# Reshaping a minibinder against a RelE/ParE family toxin

The surface this binder covers is a largely hydrophobic helical stretch near the target's C-terminus, bordered by strands and loops. The target is a bacterial RelE/ParE family toxin from a type II toxin-antitoxin system, and the minibinder has 91 residues. All structures and binding effects here are computed, not measured.

Target sequence: MAYRIQFTRDGLKDAKALPRNVKNSLARELKAILARNPTSSSEALREPLAGWRTFHWGKYRVVFKLYDDLQIIAVAGIGKHSSHAIQDIYKRLEELAKTGRLAEKIVAALRGFSESEK

Starting binder: SEAFRRLRRRFMRRLMRRIGEAERRNPNPSVKDLMDIIKDVMIEFKGEMSEEMKKFLRKMLNEILRIAKEAGDKDAEKLVKKLIEIFEKLI

Here is the predicted structure of the unmutated complex.
């Protein structure tokens, strides 16, 4: 069964910034290839971005996370490949991962405030 | 006081519900998303803020600030400081 493609806020923003013909072609490619074979058609990123994957499509890179239990591919970024784009992709992914880990700590703290009043 | 404990429970339940809904729609809500949710819930409870509740919220927001500072995330620190400013204007 094919995975569903979902976009984070930032991933959707990147997708909307693409030229229409590029966006349409990418959407078809994501559905045809990535959604059907997400692990085999993509590459895992290394530390500090372990847990994220990239899909290579021409000069574009699609950064996503797999949620196997929900059968969802969550696209978090789309960008062009270049020497600067490699650095920008890593910096952006690192910021997303850092923000997510910090956000998780904040949620845990809030849950602690919610539960401490038994 | 019993009134305060009921208010705090109502506030936290609402807040955690909103966060859970956000997590289901967007699996990694940002720090900004969280600050926006906290702001919205504080605004919803604006007319019910006792002095005990204000002290509780201040403690909660300062803990969030401490976590952001400990992480060394200057952008997150600015967001939390902005939320604290909004809170102080609300009360």
């Amino acid at each position: 069964m094919a995975y569903r493609i979902q976009f984070t806020r930032d991933g959707l923003k990147d997708a909307k910034a693409l030229p229409r013909n590029v966006k349409n072609s990418l959407a078809r490619e994501l559905k045809a290839i990535l959604a059907r074979n997400p692990t085999s058609s993509s590459e895992a990123l290394r530390e500090p971005l372990a847990g994220w994957r990239t899909f290579h499509w021409g000069k574009y890179r699609v950064v996503f996370k797999l949620y196997d239990d929900l059968q969802i591919i969550a696209v978090a970024g789309i960008g062009k490949h270049s020497s600067h784009a490699i650095q920008d992709i890593y910096k952006r992914l690192e910021e997303l991962a850092k923000t997510g880990r910090l956000a998780e700590k904040i949620v845990a703290a809030l849950r602690g405030f919610s539960e401490s009043e038994k | 006081s019993e009134a305060f404990r009921r208010l705090r429970r109502r506030f936290m339940r609402r807040l955690m519900r909103r966060i859970g809904e956000a997590e289901r729609r967007n699996p990694n809500p940002s720090v900004k998303d969280l600050m926006d949710i906290i702001k919205d819930v504080m605004i919803e409870f604006k007319g019910e803020m006792s002095e005990e509740m204000k002290k509780f919220l201040r403690k909660m927001l300062n803990e969030i600030l401490r976590i952001a500072k400990e992480a060394g995330d200057k952008d997150a620190e600015k967001l939390v400081k902005k939320l604290i400013e909004i809170f102080e204007k609300l009360i």

At the outset, the binder's first helix lies along target L110, R111, F113, S114 and E117. Its second meets target L102, A103, I106 and V107, and its third runs from target F113 back to L102.

A script picks the changes, all of them in the binder. Each candidate is built on and compared with the baseline, the best design so far.

## N26H/I38L

Q: What happens with histidine in the loop after helix 1 and leucine in helix 2?

A: Predicted stability stays about the same, so neither change is kept. Binder position 26 has no lasting contact with the target before or after, and position 38 gives up only a glancing touch with target L110.

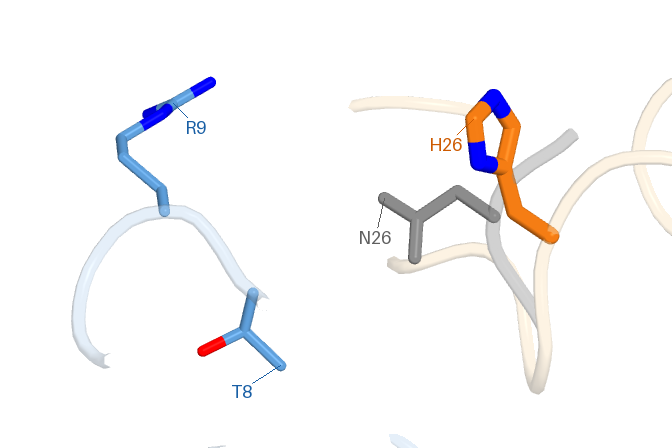
N26H near target T8 and R9, with the old side chain in gray, the new one in orange and target residues in blue. In every panel, a dashed line is a polar contact in that particular model; some don't hold up in repeat predictions, and the text doesn't count them.

## F56H/I64V

Q: How do two smaller side chains fare in helix 3?

A: They leave the modelled complex about as stable, and the baseline stands. Histidine still offers a flat ring to target F113, and valine still reaches target I106.

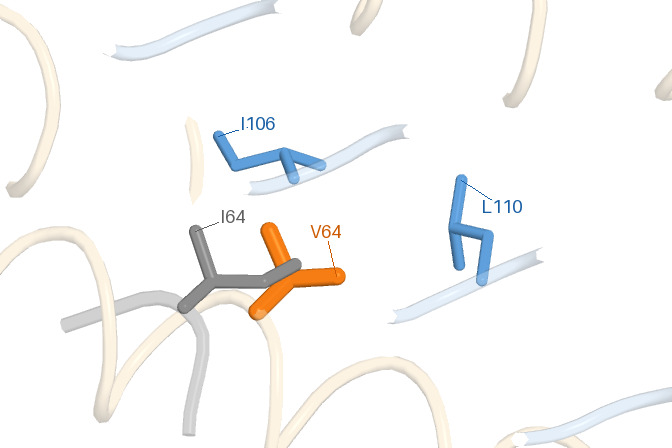
I64V with target I106 and L110.

## L34Y/F56L

Q: What about tyrosine in helix 2 with leucine in helix 3?

A: The pair is predicted to destabilize the complex and is dropped. This candidate cannot be placed reliably on the target, so its contacts are unknown. Binder L34 normally nestles among target A103, I106 and V107, where a bulky ring with a hydroxyl may not fit, but this candidate cannot separate the two changes.

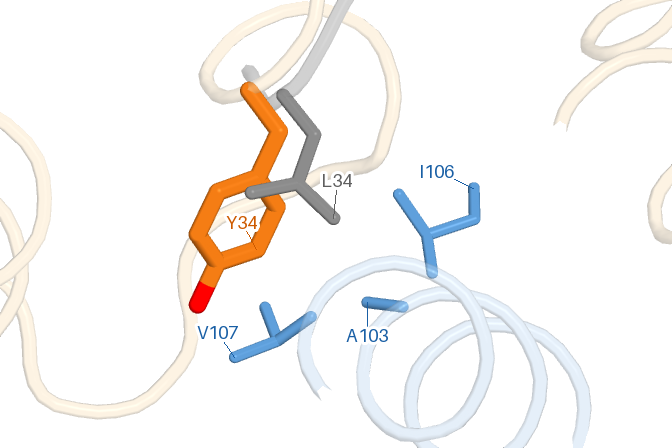
L34Y with target A103, I106 and V107.

## E23R/S30T

Q: What comes of reversing a charge in helix 1 and adding a methyl group in the following loop?

A: Together they are predicted to stabilize the complex, and both enter the baseline. Binder E23 only grazes target V107, whereas R23 forms a salt bridge with target D69 and lies against L70. Arginine suits such a spot, with a greasy stem and a positive tip. Binder T30, like the serine, just brushes target A103. The contacts point toward R23, though both changes arrive together.

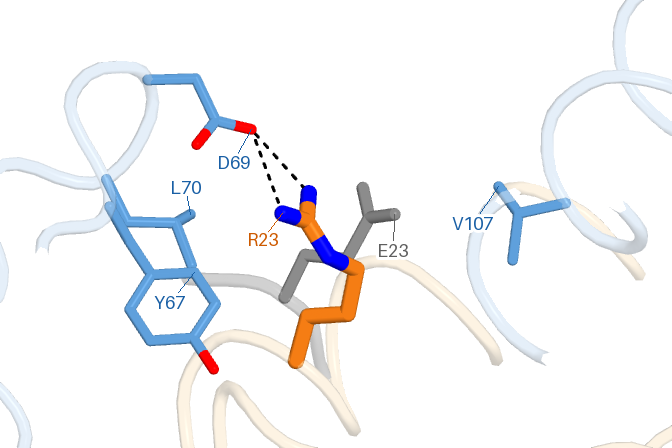
E23R with target Y67, D69, L70 and V107.

## I38W/I64F

Q: How does the complex respond to aromatic rings in helices 2 and 3?

A: With little predicted change in stability, so the baseline remains. Binder W38 finds no consistent partner, while F64 reaches target L110 as well as I106. Binder M35 and I67 gain contacts, but M60 loses target L110 and M16 loses target R111. The gains and losses may cancel.

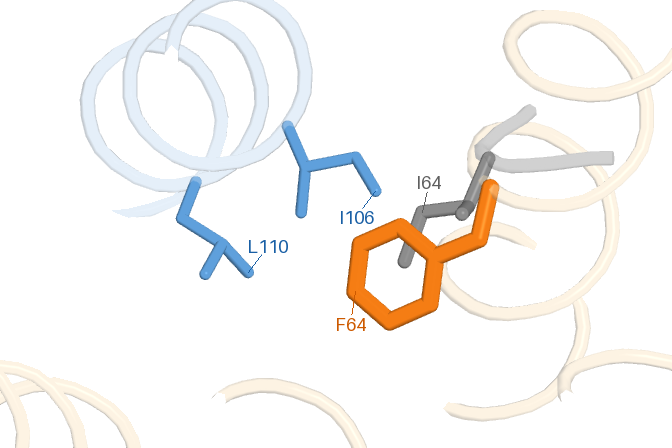
I64F with target I106 and L110.

## D73H

Q: What does histidine do in the loop after helix 3?

A: It has no clear effect on predicted stability and is set aside. The aspartate rests against target L102, and the histidine spreads across target K98 and T99 too. Touching more surface does not automatically make a better design.

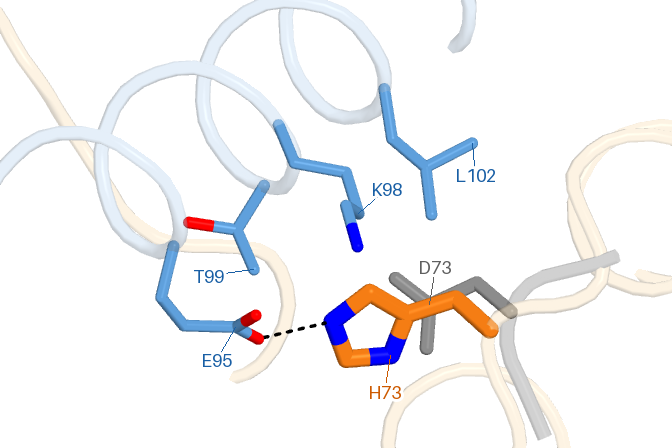
D73H with target E95, K98, T99 and L102.

## F56Y

Q: Does a hydroxyl on this helix 3 ring matter?

A: Hardly: the computed complex is about as stable, and F56 stays. Tyrosine keeps the contact with target F113, hydrogen-bonds to its backbone and reaches target E117, while binder V31 loses target A103. The new hydrogen bond may merely replace one to water.

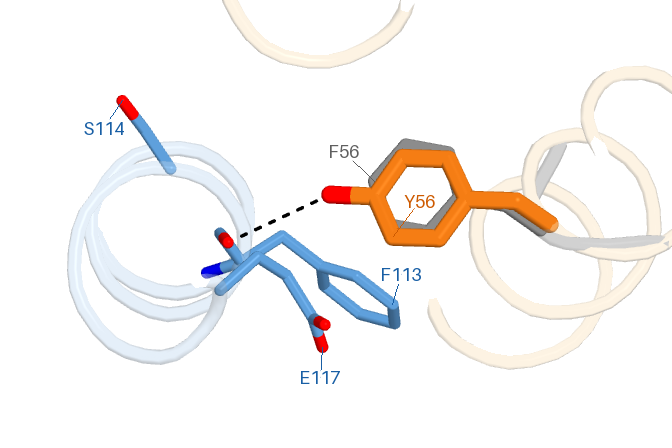
F56Y with target F113, S114 and E117.

## R5F/F56L

Q: What if helix 1 gains a ring while helix 3 loses one?

A: The prediction is essentially unchanged, as is the baseline. Binder R5 only skims target E117, and F5 has no regular partner. Leucine at 56 still covers target F113. Its tolerance here makes L34Y the likelier cause of the earlier L34Y/F56L result.

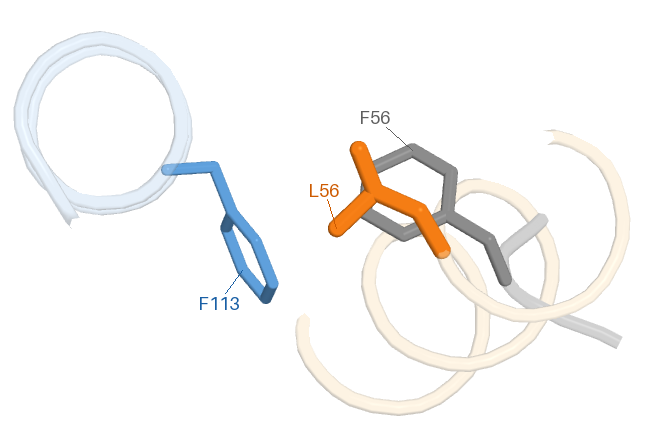
F56L with target F113.

## N28V

Q: What follows when valine replaces asparagine in the loop between helices 1 and 2?

A: This change is predicted to stabilize the complex and is carried forward. The asparagine hydrogen-bonds to target Y67; valine instead settles among target T8, W52, Y67 and L96. A compact nonpolar group probably suits this mostly hydrophobic pocket better than an amide. Nearby, binder P29 gains target A103, and the backbone of binder V31 hydrogen-bonds to target T99.

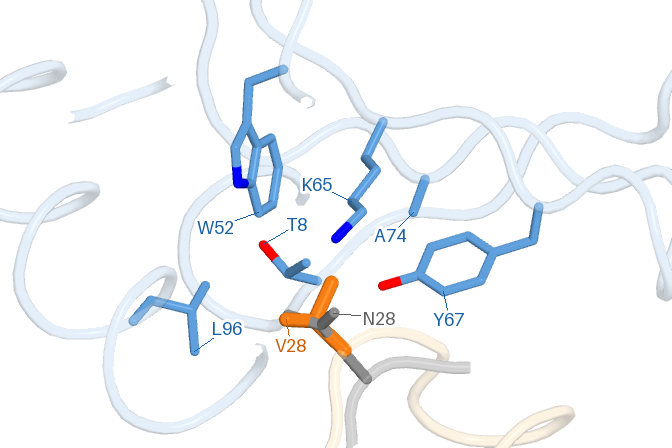
N28V with target T8, W52, Y67 and L96.

## F56M

Q: How does a flexible methionine compare with the ring at 56?

A: The two are about level in predicted stability, so phenylalanine remains. Methionine also leans on target F113, although binder E63 loses touch with that ring. Position 56 seems to accept quite different shapes.

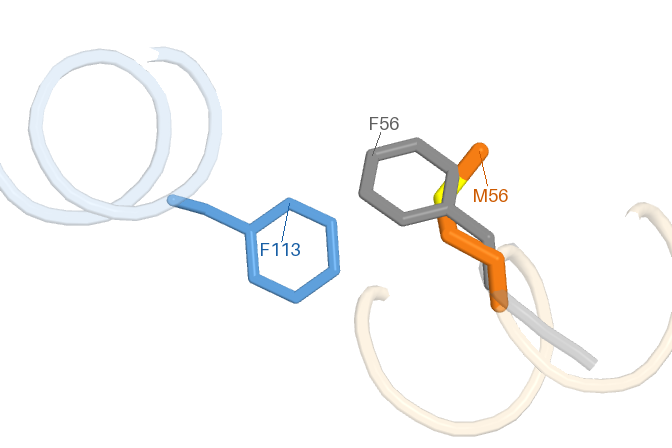
F56M with target F113.

## R23W

Q: What happens when tryptophan takes over at position 23 in helix 1?

A: It is predicted to destabilize the complex, and arginine stays. The ring lies against target Y67 and L70 but cannot form the salt bridge to target D69. Binder P29 and M35 also lose contacts. Extra hydrophobic surface apparently does not make up for the charge pair.

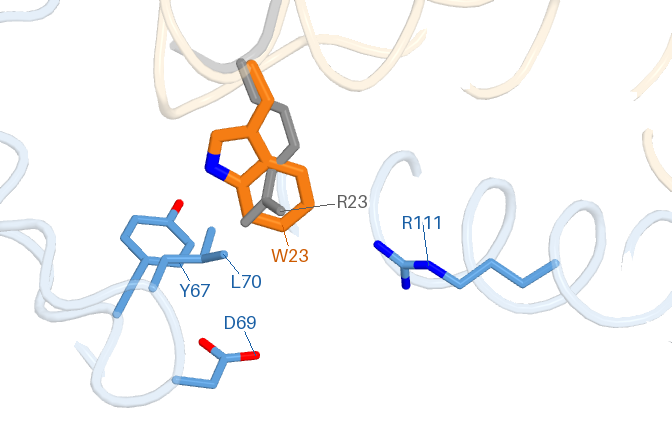
R23W with target Y67, D69, L70 and R111.

## L15Y/D73G

Q: And tyrosine in helix 1, combined with glycine after helix 3?

A: The combination is predicted to destabilize the complex severely and is discarded. Binder Y15 meets target L110 as leucine does, but G73 has no side chain to cover target L102. Binder M16, V28 and P29 each lose contact as well. Crowding at 15 or a looser loop at 73 could be responsible; neither change is tested alone.

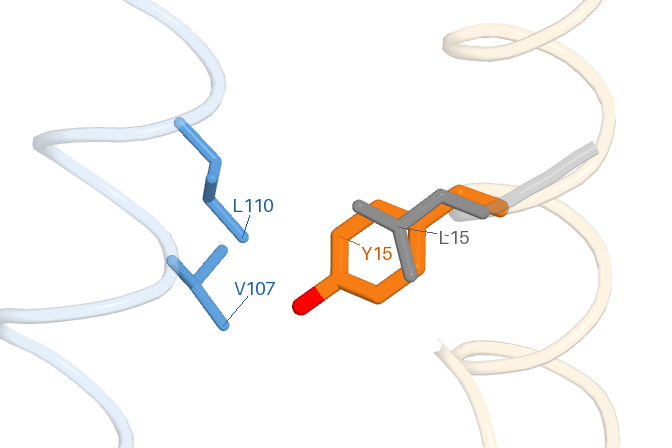
L15Y with target V107 and L110.

## I38K

Q: What does a positive charge do at position 38 in helix 2?

A: Lysine is predicted to destabilize the complex, so I38 remains. Only a faint touch with target L110 disappears locally, which explains little. Farther away, binder V28 loses target T8 and W52. Since leucine and tryptophan are tolerated in paired changes, the charge may be disturbing the binder's own hydrophobic packing.

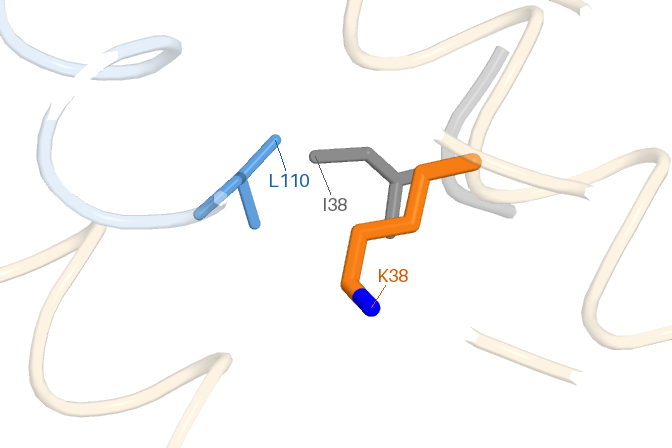
I38K with target L110.

## E63R

Q: What is the effect of a charge reversal in helix 3?

A: Arginine is predicted to stabilize the complex and joins the baseline. Both side chains lie against target F113. A positive group can interact favorably with an aromatic face, though the contacts do not establish that here. Elsewhere, binder R8 hydrogen-bonds to the backbone of target E117, P29 reaches target G100, and I67 reaches target I106.

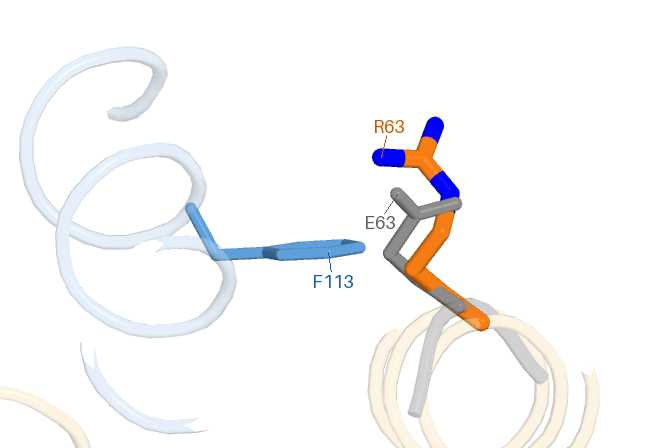
E63R with target F113.

## R8Y

Q: How does tyrosine fare in place of this helix 1 arginine?

A: The swap is predicted to destabilize the complex and is not kept. Tyrosine still touches target E117, but its hydrogen bond goes to the backbone of target F113 instead of E117. Binder P29 and K59 lose contacts, and binder R23 ends up near the like-charged target R111. Losing a positive charge beside an acidic residue may contribute.

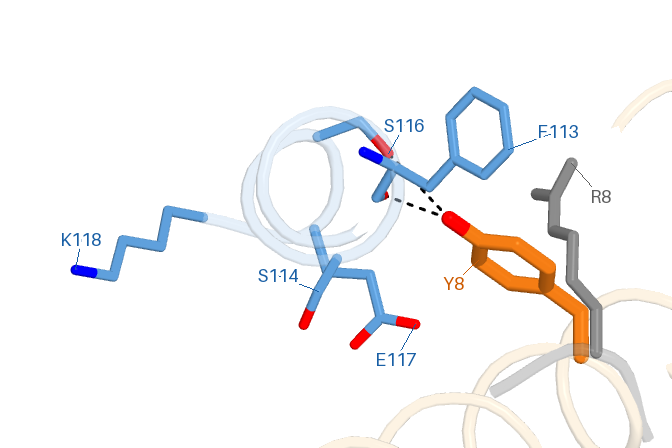
R8Y with target F113, S114 and E117.

## V28I

Q: What does one more carbon do at loop position 28?

A: It is predicted to destabilize the complex, and valine holds its place. Isoleucine touches target T8 and A74 in addition to W52, Y67 and L96, yet binder P29 loses target G100 and I67 loses target I106. The larger side chain may nudge the binder out of its seat.

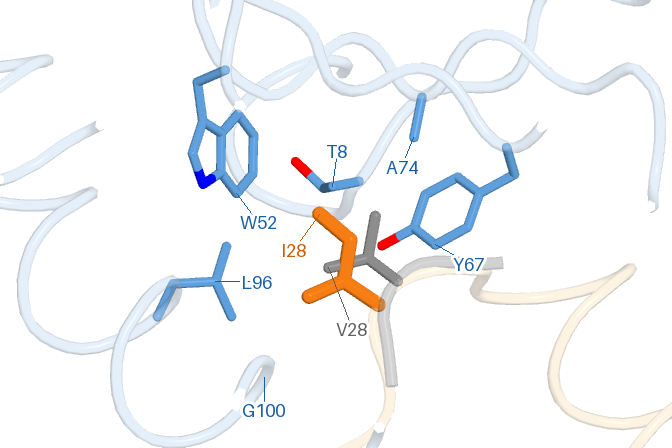
V28I with target T8, W52, Y67, A74 and L96.

## R23E

Q: What if position 23 returns to glutamate while T30 stays?

A: The reversal is predicted to destabilize the complex by a wide margin, so R23 is retained. Glutamate loses target D69 and L70 and merely grazes V107. A new salt bridge between binder D33 and target R9 does not compensate. This isolates position 23 and, together with R23W, supports a need for positive charge near target D69.

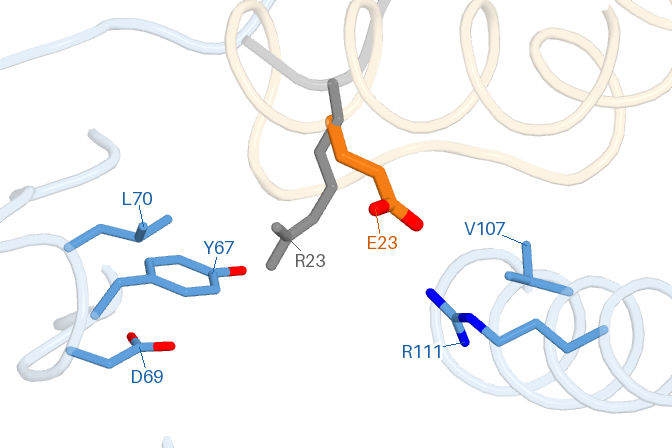
R23E with target Y67, D69, L70 and V107.

## P29I/D73H

Q: What results from isoleucine in the loop after helix 1 and histidine in the loop after helix 3?

A: The two are predicted to stabilize the complex, and both are adopted. Binder P29 rests on target G100 and A103, while I29 touches these and T99 only lightly. Position 73 meets target K98 and L102 either way. The backbone of binder R24 gains a hydrogen bond to target Q6, and that of P27 loses one to target Y67.

The contacts do not readily explain the gain. D73H alone is neutral on an earlier baseline, which hints that removing proline lets the loop adjust, but P29I is never tested by itself.

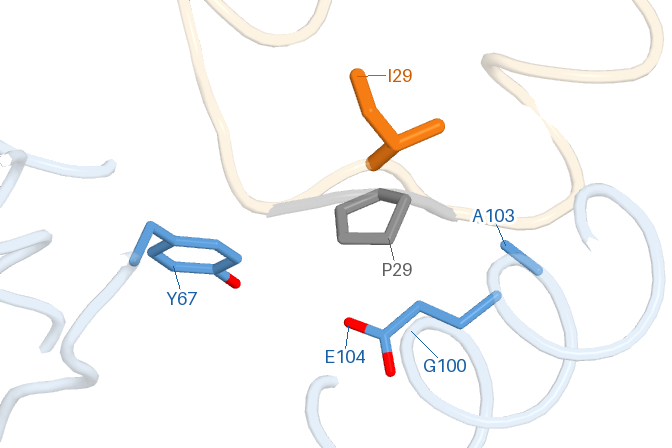
P29I with target Y67, G100, A103 and E104.

## The resulting design

The best design carries E23R/N28V/P29I/S30T/E63R/D73H. Its complex is predicted to be far more stable than the starting one, and its interface is modelled with confidence.

Final binder: SEAFRRLRRRFMRRLMRRIGEARRRNPVITVKDLMDIIKDVMIEFKGEMSEEMKKFLRKMLNRILRIAKEAGHKDAEKLVKKLIEIFEKLI

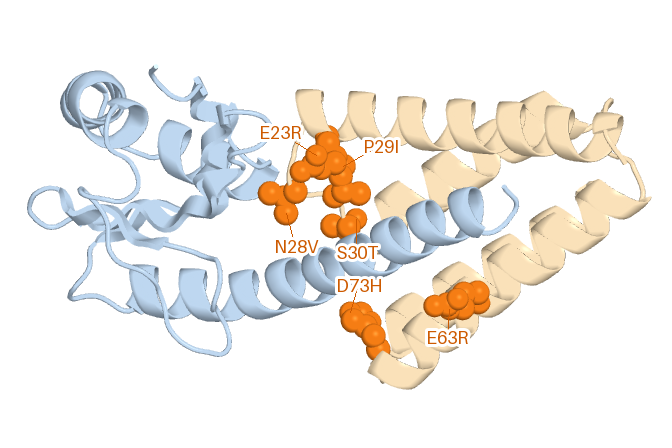
The whole final complex, with the target in pale blue, the binder in pale orange and side chains that differ from the start as orange spheres.

## What this target wants

The predictions favor a hydrophobic face against the target's helical stretch. Binder M12, I19, V31, L34, M60, I64, I67 and A71 supply it, covering target L102, A103, I106, V107, L110 and F113.

Around that face, they favor arginine at binder 23 beside target D69, at 8 beside target E117, and at 63 against target F113. Binder 28 does best with valine, nonpolar and compact, in the pocket formed by target T8, W52, Y67 and L96. Isoleucine at 29 and histidine at 73 are favored as a pair. Positions 56 and 64 tolerate several sizes, with no predicted gain from those tried.

The predictions argue against glutamate or tryptophan at binder 23, tyrosine at 8, isoleucine at 28 and lysine at 38. Tyrosine at 34 and the L15Y/D73G combination are also best avoided, though that evidence comes from paired changes.